Q: A serine, of the kind that carries the cofactor in carrier proteins, sits in the target site, a patch of helices and loops on a phosphopantetheine-binding protein from Patulibacter. The binder is an 82-residue helical minibinder.

The target, possibly one domain of the protein, is: MTPAETSPVPRTIEELRRTVGGLVGEDPDAISDDDDLVLDWALDSVRAMTFVGGLRKAGVEVTLLELTEAPTLSAWWALISARADGAR

The starting binder is: SESKEEAKRRRQEGLLPRLLELAAVFKEAFEENVTDPEDIAAAAEAQQKAEDAEEAGDLEGLASSLFRWIAVQAEILRVVLN

Co-folded model of the target and the binder:
């Protein structure tokens, strides 16, 4: 069993929600799957870049530009999970 | 105590100033380091979208466009500065 809890790549949408809650400095349970993370939650571009950098270091190749095209938990989860499966 | 709508308004009030400041920082670094005409054109297109939104008074469009312009510049700079 790998130590999944230390991975910078969220393994569930709930792990992603917790991570994004940290990025915006808010209670993750308050963030709906379809909320606009930029407009509704004022996501910080620098923190978003740090998040993307962590994913890329772990082999999940996404760009900030891709994440900004649909800045929601549901869209981010779909992209990250597809790219994480491909990186194995 | 602060309602959900008051918190959202407070977050949004700070959003544009931060995006404008950061876009200016990235623009300065971009102009100093990036010479590829295709990269220059891509950043200029993103900048133009933000300027169009500002002229139209579309504040949400401006915020979204500024975020995207920063993202375009950041990706190009990441490649150029490696």
């Amino acid at each position: 069993m790998t130590p999944a809890e230390t991975s910078p790549v969220p393994r569930t949408i709930e792990e992603l929600r917790r991570t994004v809650g940290g990025l915006v400095g808010e209670d993750p349970d308050a963030i709906s799957d379809d909320d606009d993370l930029v407009l509704d939650w004022a996501l910080d571009s620098v923190r978003a870049m740090t998040f993307v950098g962590g994913l890329r270091k772990a082999g999940v190749e996404v760009t900030l530009l891709e994440l900004t095209e649909a800045p929601t938990l549901s869209a981010w989860w779909a992209l990250i999970s597809a790219r994480a499966d491909g990186a194995r | 105590s602060e309602s959900k709508e008051e918190a959202k308004r407070r977050r949004q009030e700070g959003l544009l100033p931060r995006l404008l400041e950061l876009a200016a920082v990235f623009k300065e670094a971009f102009e100093e380091n990036v010479t590829d005409p295709e990269d220059i054109a891509a950043a200029a297109e993103a900048q133009q979208k933000a300027e169009d939104a500002e002229e139209a008074g579309d504040l949400e469009g401006l915020a979204s466009s500024l975020f995207r312009w920063i993202a375009v510049q950041a990706e190009i700079l990441r490649v150029v500065l490696n």

What evidence do we have about it?

A: Every structure and binding outcome here is a computational estimate, and none has been measured. The binder meets the target through its first and third helices. Each trial starts from the best design so far and is compared with it.

Q: Trial 1 makes F26->L, F67->G and E75->R. Binder F26 rests on target M49, binder E75 on target T63, and binder F67 among target V38, L43, S45, L64 and T68. What happens?

A: The set is computed to be strongly unfavorable and is dropped. No reliable pose emerges. Removing the ring at 67 plausibly empties a largely hydrophobic pocket, though the other substitutions may contribute.

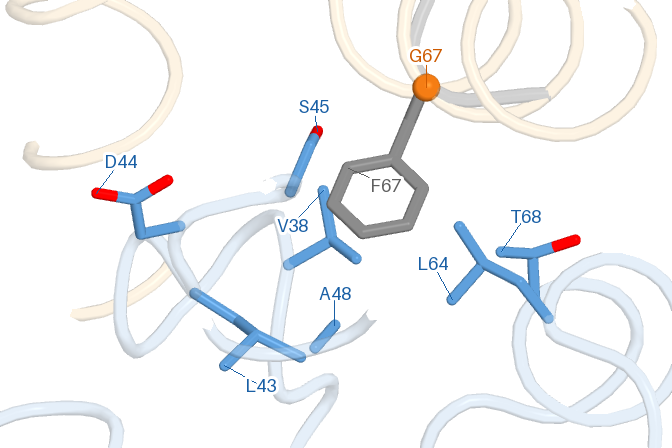
F67->G, overlaid on the earlier pose near target V38, S45, L64 and T68, with the old side chain gray, the new residue orange and the target blue. These views use one predicted model apiece and draw its polar contacts as dashes; the discussion ignores those that don't recur across predictions.

Q: Trial 2 makes G14->A and K49->R, at binder positions with no steady target contact. How does it fare?

A: The pair is computed to be favorable and enters the best design so far. Neither new residue holds a target contact, but binder R11 gains target A42 and binder L15 gains target V38. Alanine may steady the first helix better than glycine, though its effect is not isolated.

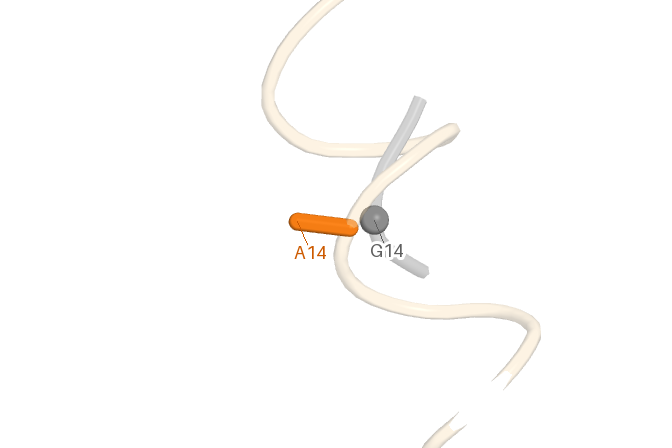
G14->A, with no target residue near enough to draw.

Q: Trial 3 makes L15->I, I70->V and A71->M. Binder L15 touches target V38 and A42, binder I70 grazes target S45 and M49, and binder A71 meets target L64 and L65. What is the result?

A: It is computed to be neutral and is not kept. Binder I15 touches target A42 and D44, binder V70 rests on target S45, and binder M71 reaches target S45, A48, M49 and L64. Gains and losses may cancel.

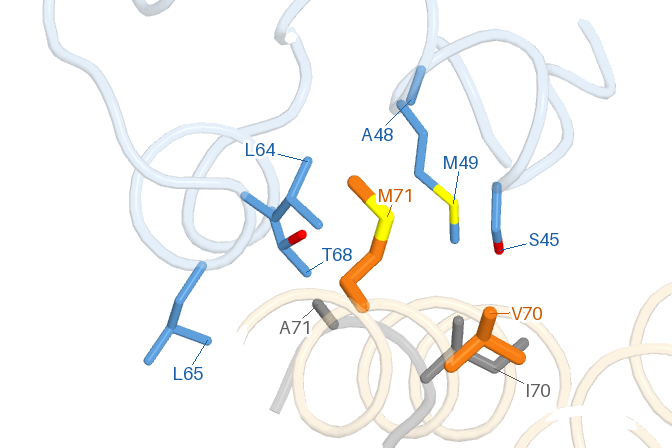
A71->M and I70->V beside target S45, A48, M49 and L64.

Q: Trial 4 makes R11->Y and F67->S. Binder R11 forms a salt bridge with target E26, hydrogen-bonds to the target's D40 backbone and lies against its W41 and A42. Binder F67 sits among target V38, L43, S45 and T68. What follows?

A: This is computed to be strongly unfavorable, with no dependable pose, and is discarded. Tyrosine lacks the charge for the salt bridge and serine is small for the pocket, so either could be responsible.

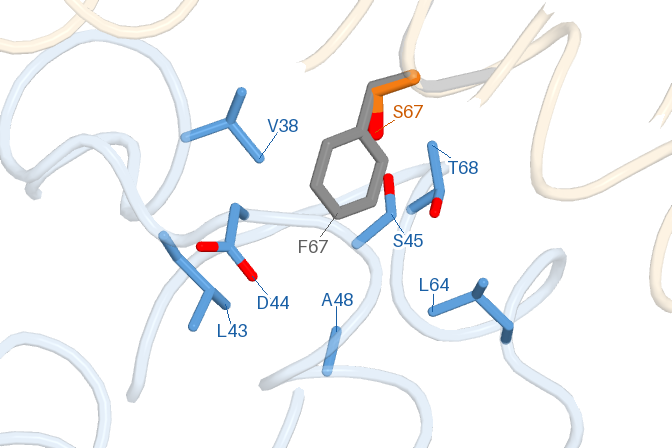
F67->S, overlaid on the earlier pose near target V38, L43, S45 and T68.

Q: Trial 5 pairs R11->Y with F67->Y, replacing the same salt-bridging arginine and pocket phenylalanine. How does it compare?

A: It too is computed to be strongly unfavorable and is dropped. Binder Y67 touches target V38, S45 and T68, while binder Y11 rests on target L39 and A42 without the arginine's polar bonds. A new salt bridge from binder K4 to target D35 evidently does not compensate. A pose does form here, unlike with serine, suggesting that a ring at 67 helps seat the binder.

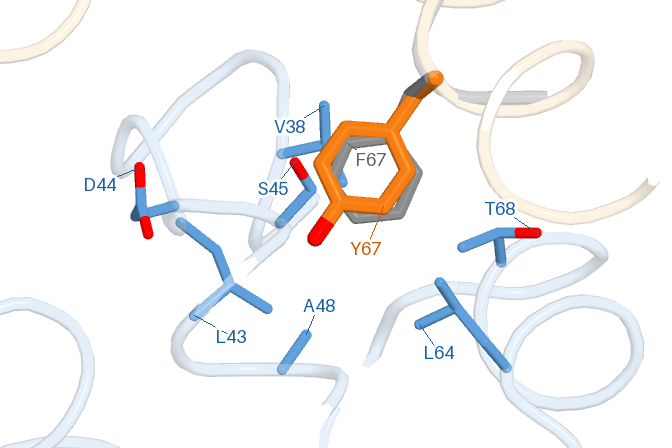
F67->Y among target V38, S45 and T68.

Q: Trial 6 makes L20->K, L22->T and A29->R. Binder L22 leans on target V46, and the other two have no steady target contact. What comes of it?

A: The combination is computed to be favorable, and all three are carried forward. Binder T22 only brushes target S45, V46 and M49, and the others remain out of contact. The contacts do not explain the gain, although added positive charge might suit this acidic target.

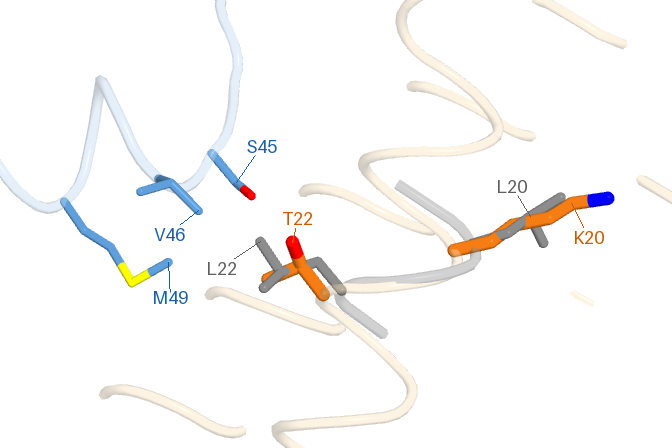
L22->T and L20->K, with target S45, V46 and M49.

Q: Trial 7 makes R11->K alone, where the arginine engages target E26, D40, W41 and A42. What is predicted?

A: Lysine is computed to be unfavorable, so arginine stays. The salt bridge to target E26 survives, but the backbone hydrogen bond and the packing disappear. Charge alone seems insufficient, probably because arginine's broad, flat end can bond and pack at once.

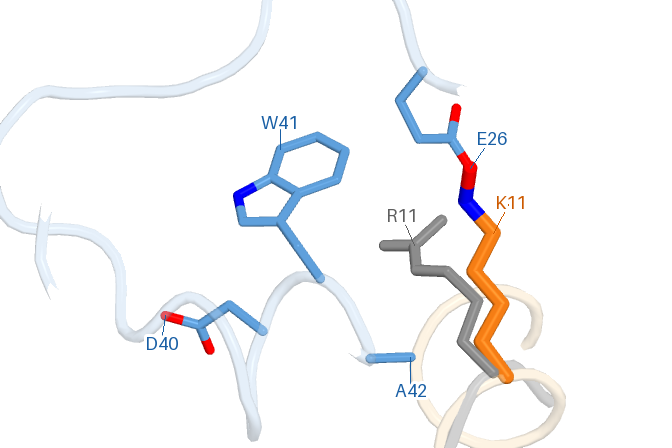
R11->K near target E26, D40, W41 and A42.

Q: Trial 8 makes Q12->R. Binder Q12 hydrogen-bonds to the backbone of target L39. Does it matter?

A: The substitution is computed to be neutral and is left out. Arginine makes the same bond, so either donor apparently serves.

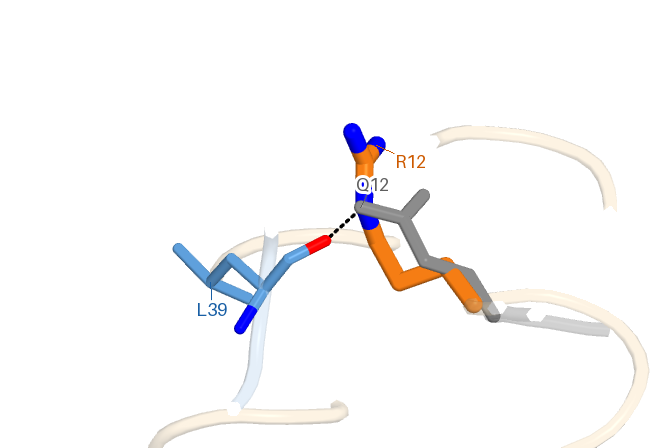
Q12->R beside target L39.

Q: Trial 9 makes E60->L, where the binder's glutamate lies against target L39. How does leucine do?

A: It is computed to be unfavorable, and glutamate remains. Leucine still touches target L39, so the contacts offer no explanation. A hydrophobic neighbor does not guarantee that a hydrophobic replacement helps.

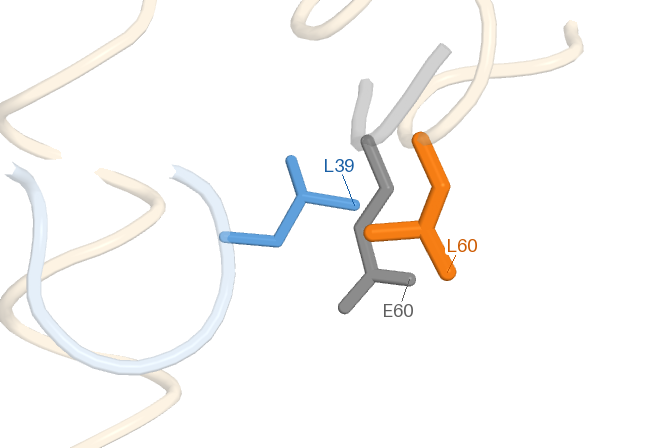
E60->L beside target L39.

Q: Trial 10 makes T22->Q. Binder T22 lightly touches target S45, V46 and M49. What is the outcome?

A: Glutamine is computed to be neutral and is not adopted. It hydrogen-bonds to target D44 and the backbone of target S45 and V46. The cost of shedding water and fixing a flexible side chain may offset those bonds.

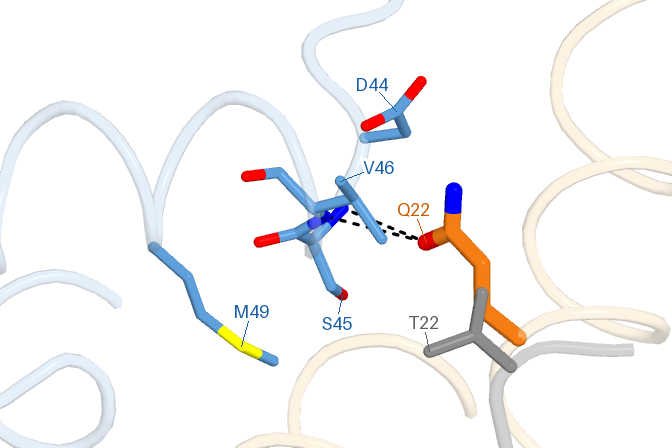
T22->Q near target D44, S45 and V46.

Q: Trial 11 makes R18->Y, L19->Y and R78->D. Binder R18 forms a salt bridge with target D44, binder L19 grazes target D44 and S45, and binder R78 lies against the like-charged target R56. What happens?

A: Together they are computed to be strongly unfavorable and are discarded. Binder Y18 merely rests on target D44, binder Y19 bonds to the target's L43 backbone, and binder D78 hardly reaches target R56. The lost salt bridge is a plausible cause, but is not tested alone.

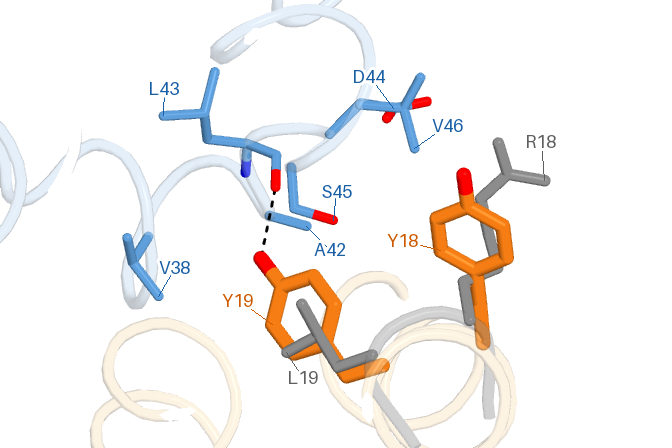
R18->Y and L19->Y near target L43, D44 and S45.

Q: Trial 12 makes K8->L and L15->E. Binder K8 forms a salt bridge with target D40, and binder L15 now lies on target A42 and D44. How does that go?

A: The pair is computed to be strongly unfavorable and is not kept. Binder L8 touches target D40 and W41 with no salt bridge, binder E15 puts negative charge beside target D44, and binder R11 loses its hold on target D40 and W41. Both substitutions probably weaken the charge match with this acidic stretch.

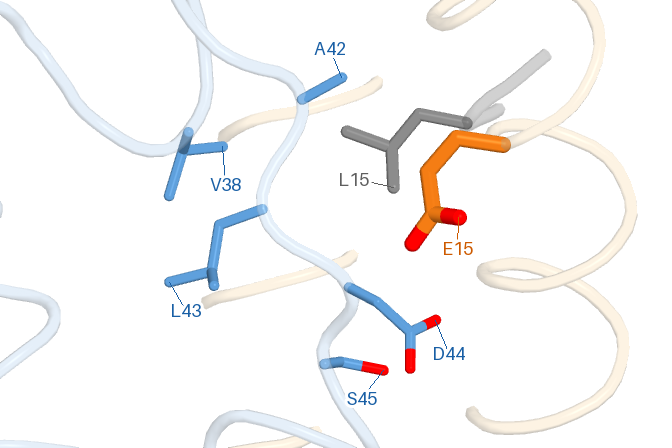
L15->E near target A42, L43 and D44.

Q: Trial 13 makes K8->N, L15->M and S64->F. Binder K8 and L15 have those same partners, and binder S64 skims target L39. What is the verdict?

A: This set is computed to be unfavorable and is dropped. Binder N8 touches target D40 without a salt bridge, binder M15 meets target V38 and A42, and binder F64 reaches target T68. Losing the lysine's charge may again matter, though no substitution is isolated.

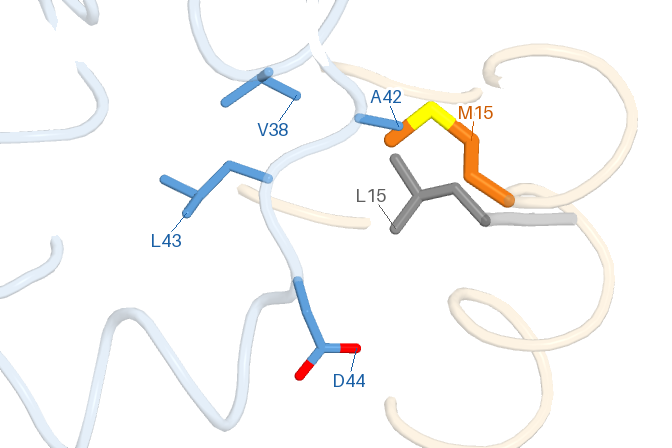
L15->M near target V38, A42 and D44.

Q: Trial 14 makes A63->V, where the binder's alanine only just reaches target L39. What does valine do?

A: It is computed to be favorable and joins the best design so far. Valine packs against target L39, and binder L15 gains target L43. The extra bulk likely fills a small hydrophobic gap.

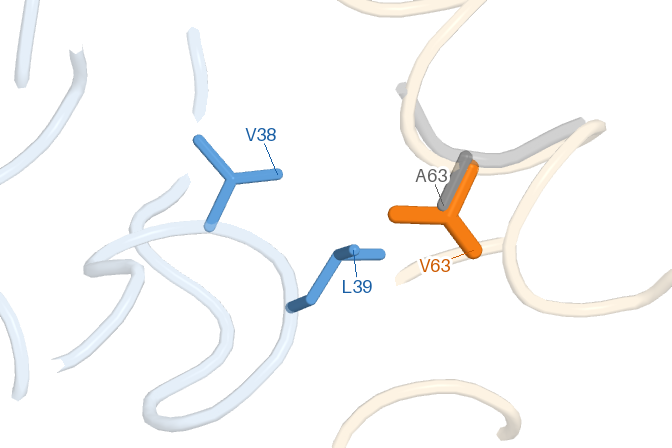
A63->V beside target V38 and L39.

Q: Trial 15 makes F26->W, where the binder's ring rests on target M49. What results?

A: Tryptophan is computed to be neutral, so phenylalanine stays. The larger ring has the same partner and seems to add nothing.

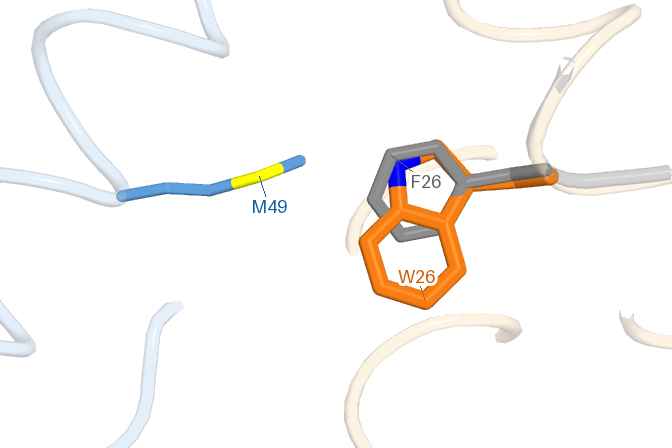
F26->W beside target M49.

Q: Trial 16 makes R68->H. Binder R68 lies against target T68. What is the effect?

A: This is computed to be neutral and is not taken up. Histidine only grazes target L65, suggesting that the arginine's contact contributes little.

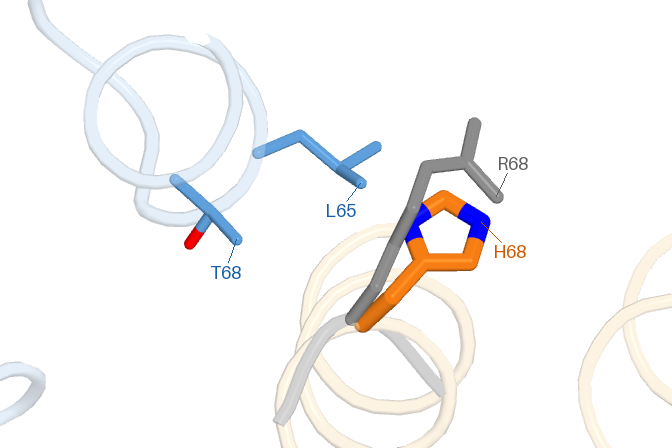
R68->H near target L65 and T68.

Q: Which design is best overall?

A: The one from trial 14, carrying G14->A, L20->K, L22->T, A29->R, K49->R and A63->V. It is computed to be far more favorable than the start, with a confidently predicted interface.

Its sequence is: SESKEEAKRRRQEALLPRLKETAAVFKERFEENVTDPEDIAAAAEAQQRAEDAEEAGDLEGLVSSLFRWIAVQAEILRVVLN

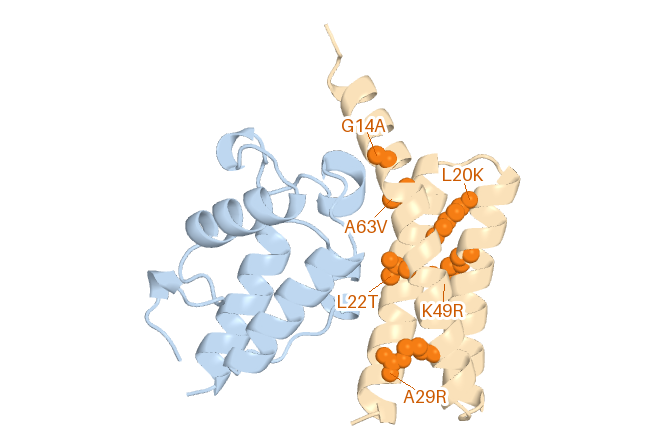
The final complex, with the target pale blue, the binder pale orange and side chains that differ from the start as orange spheres.

Q: What does this target want from a binder?

A: The predictions favor positive side chains facing the target's acidic E26, D40 and D44. Arginine at binder position 11 has the clearest support, while K8 and R18 rest on combined substitutions, as does an uncharged, hydrophobic residue at 15. Binder position 12 accepts glutamine or arginine as a donor to the target's backbone.

On the hydrophobic side, they favor keeping binder F67 between target V38 and T68, valine at binder 63 against target L39, and an aromatic ring at binder 26 on target M49. They argue against leucine at binder 60, lysine at 11 and, less directly, a small residue at 67, an acid at 15 or removal of the salt bridges. Extra contacts alone do not ensure better predicted binding.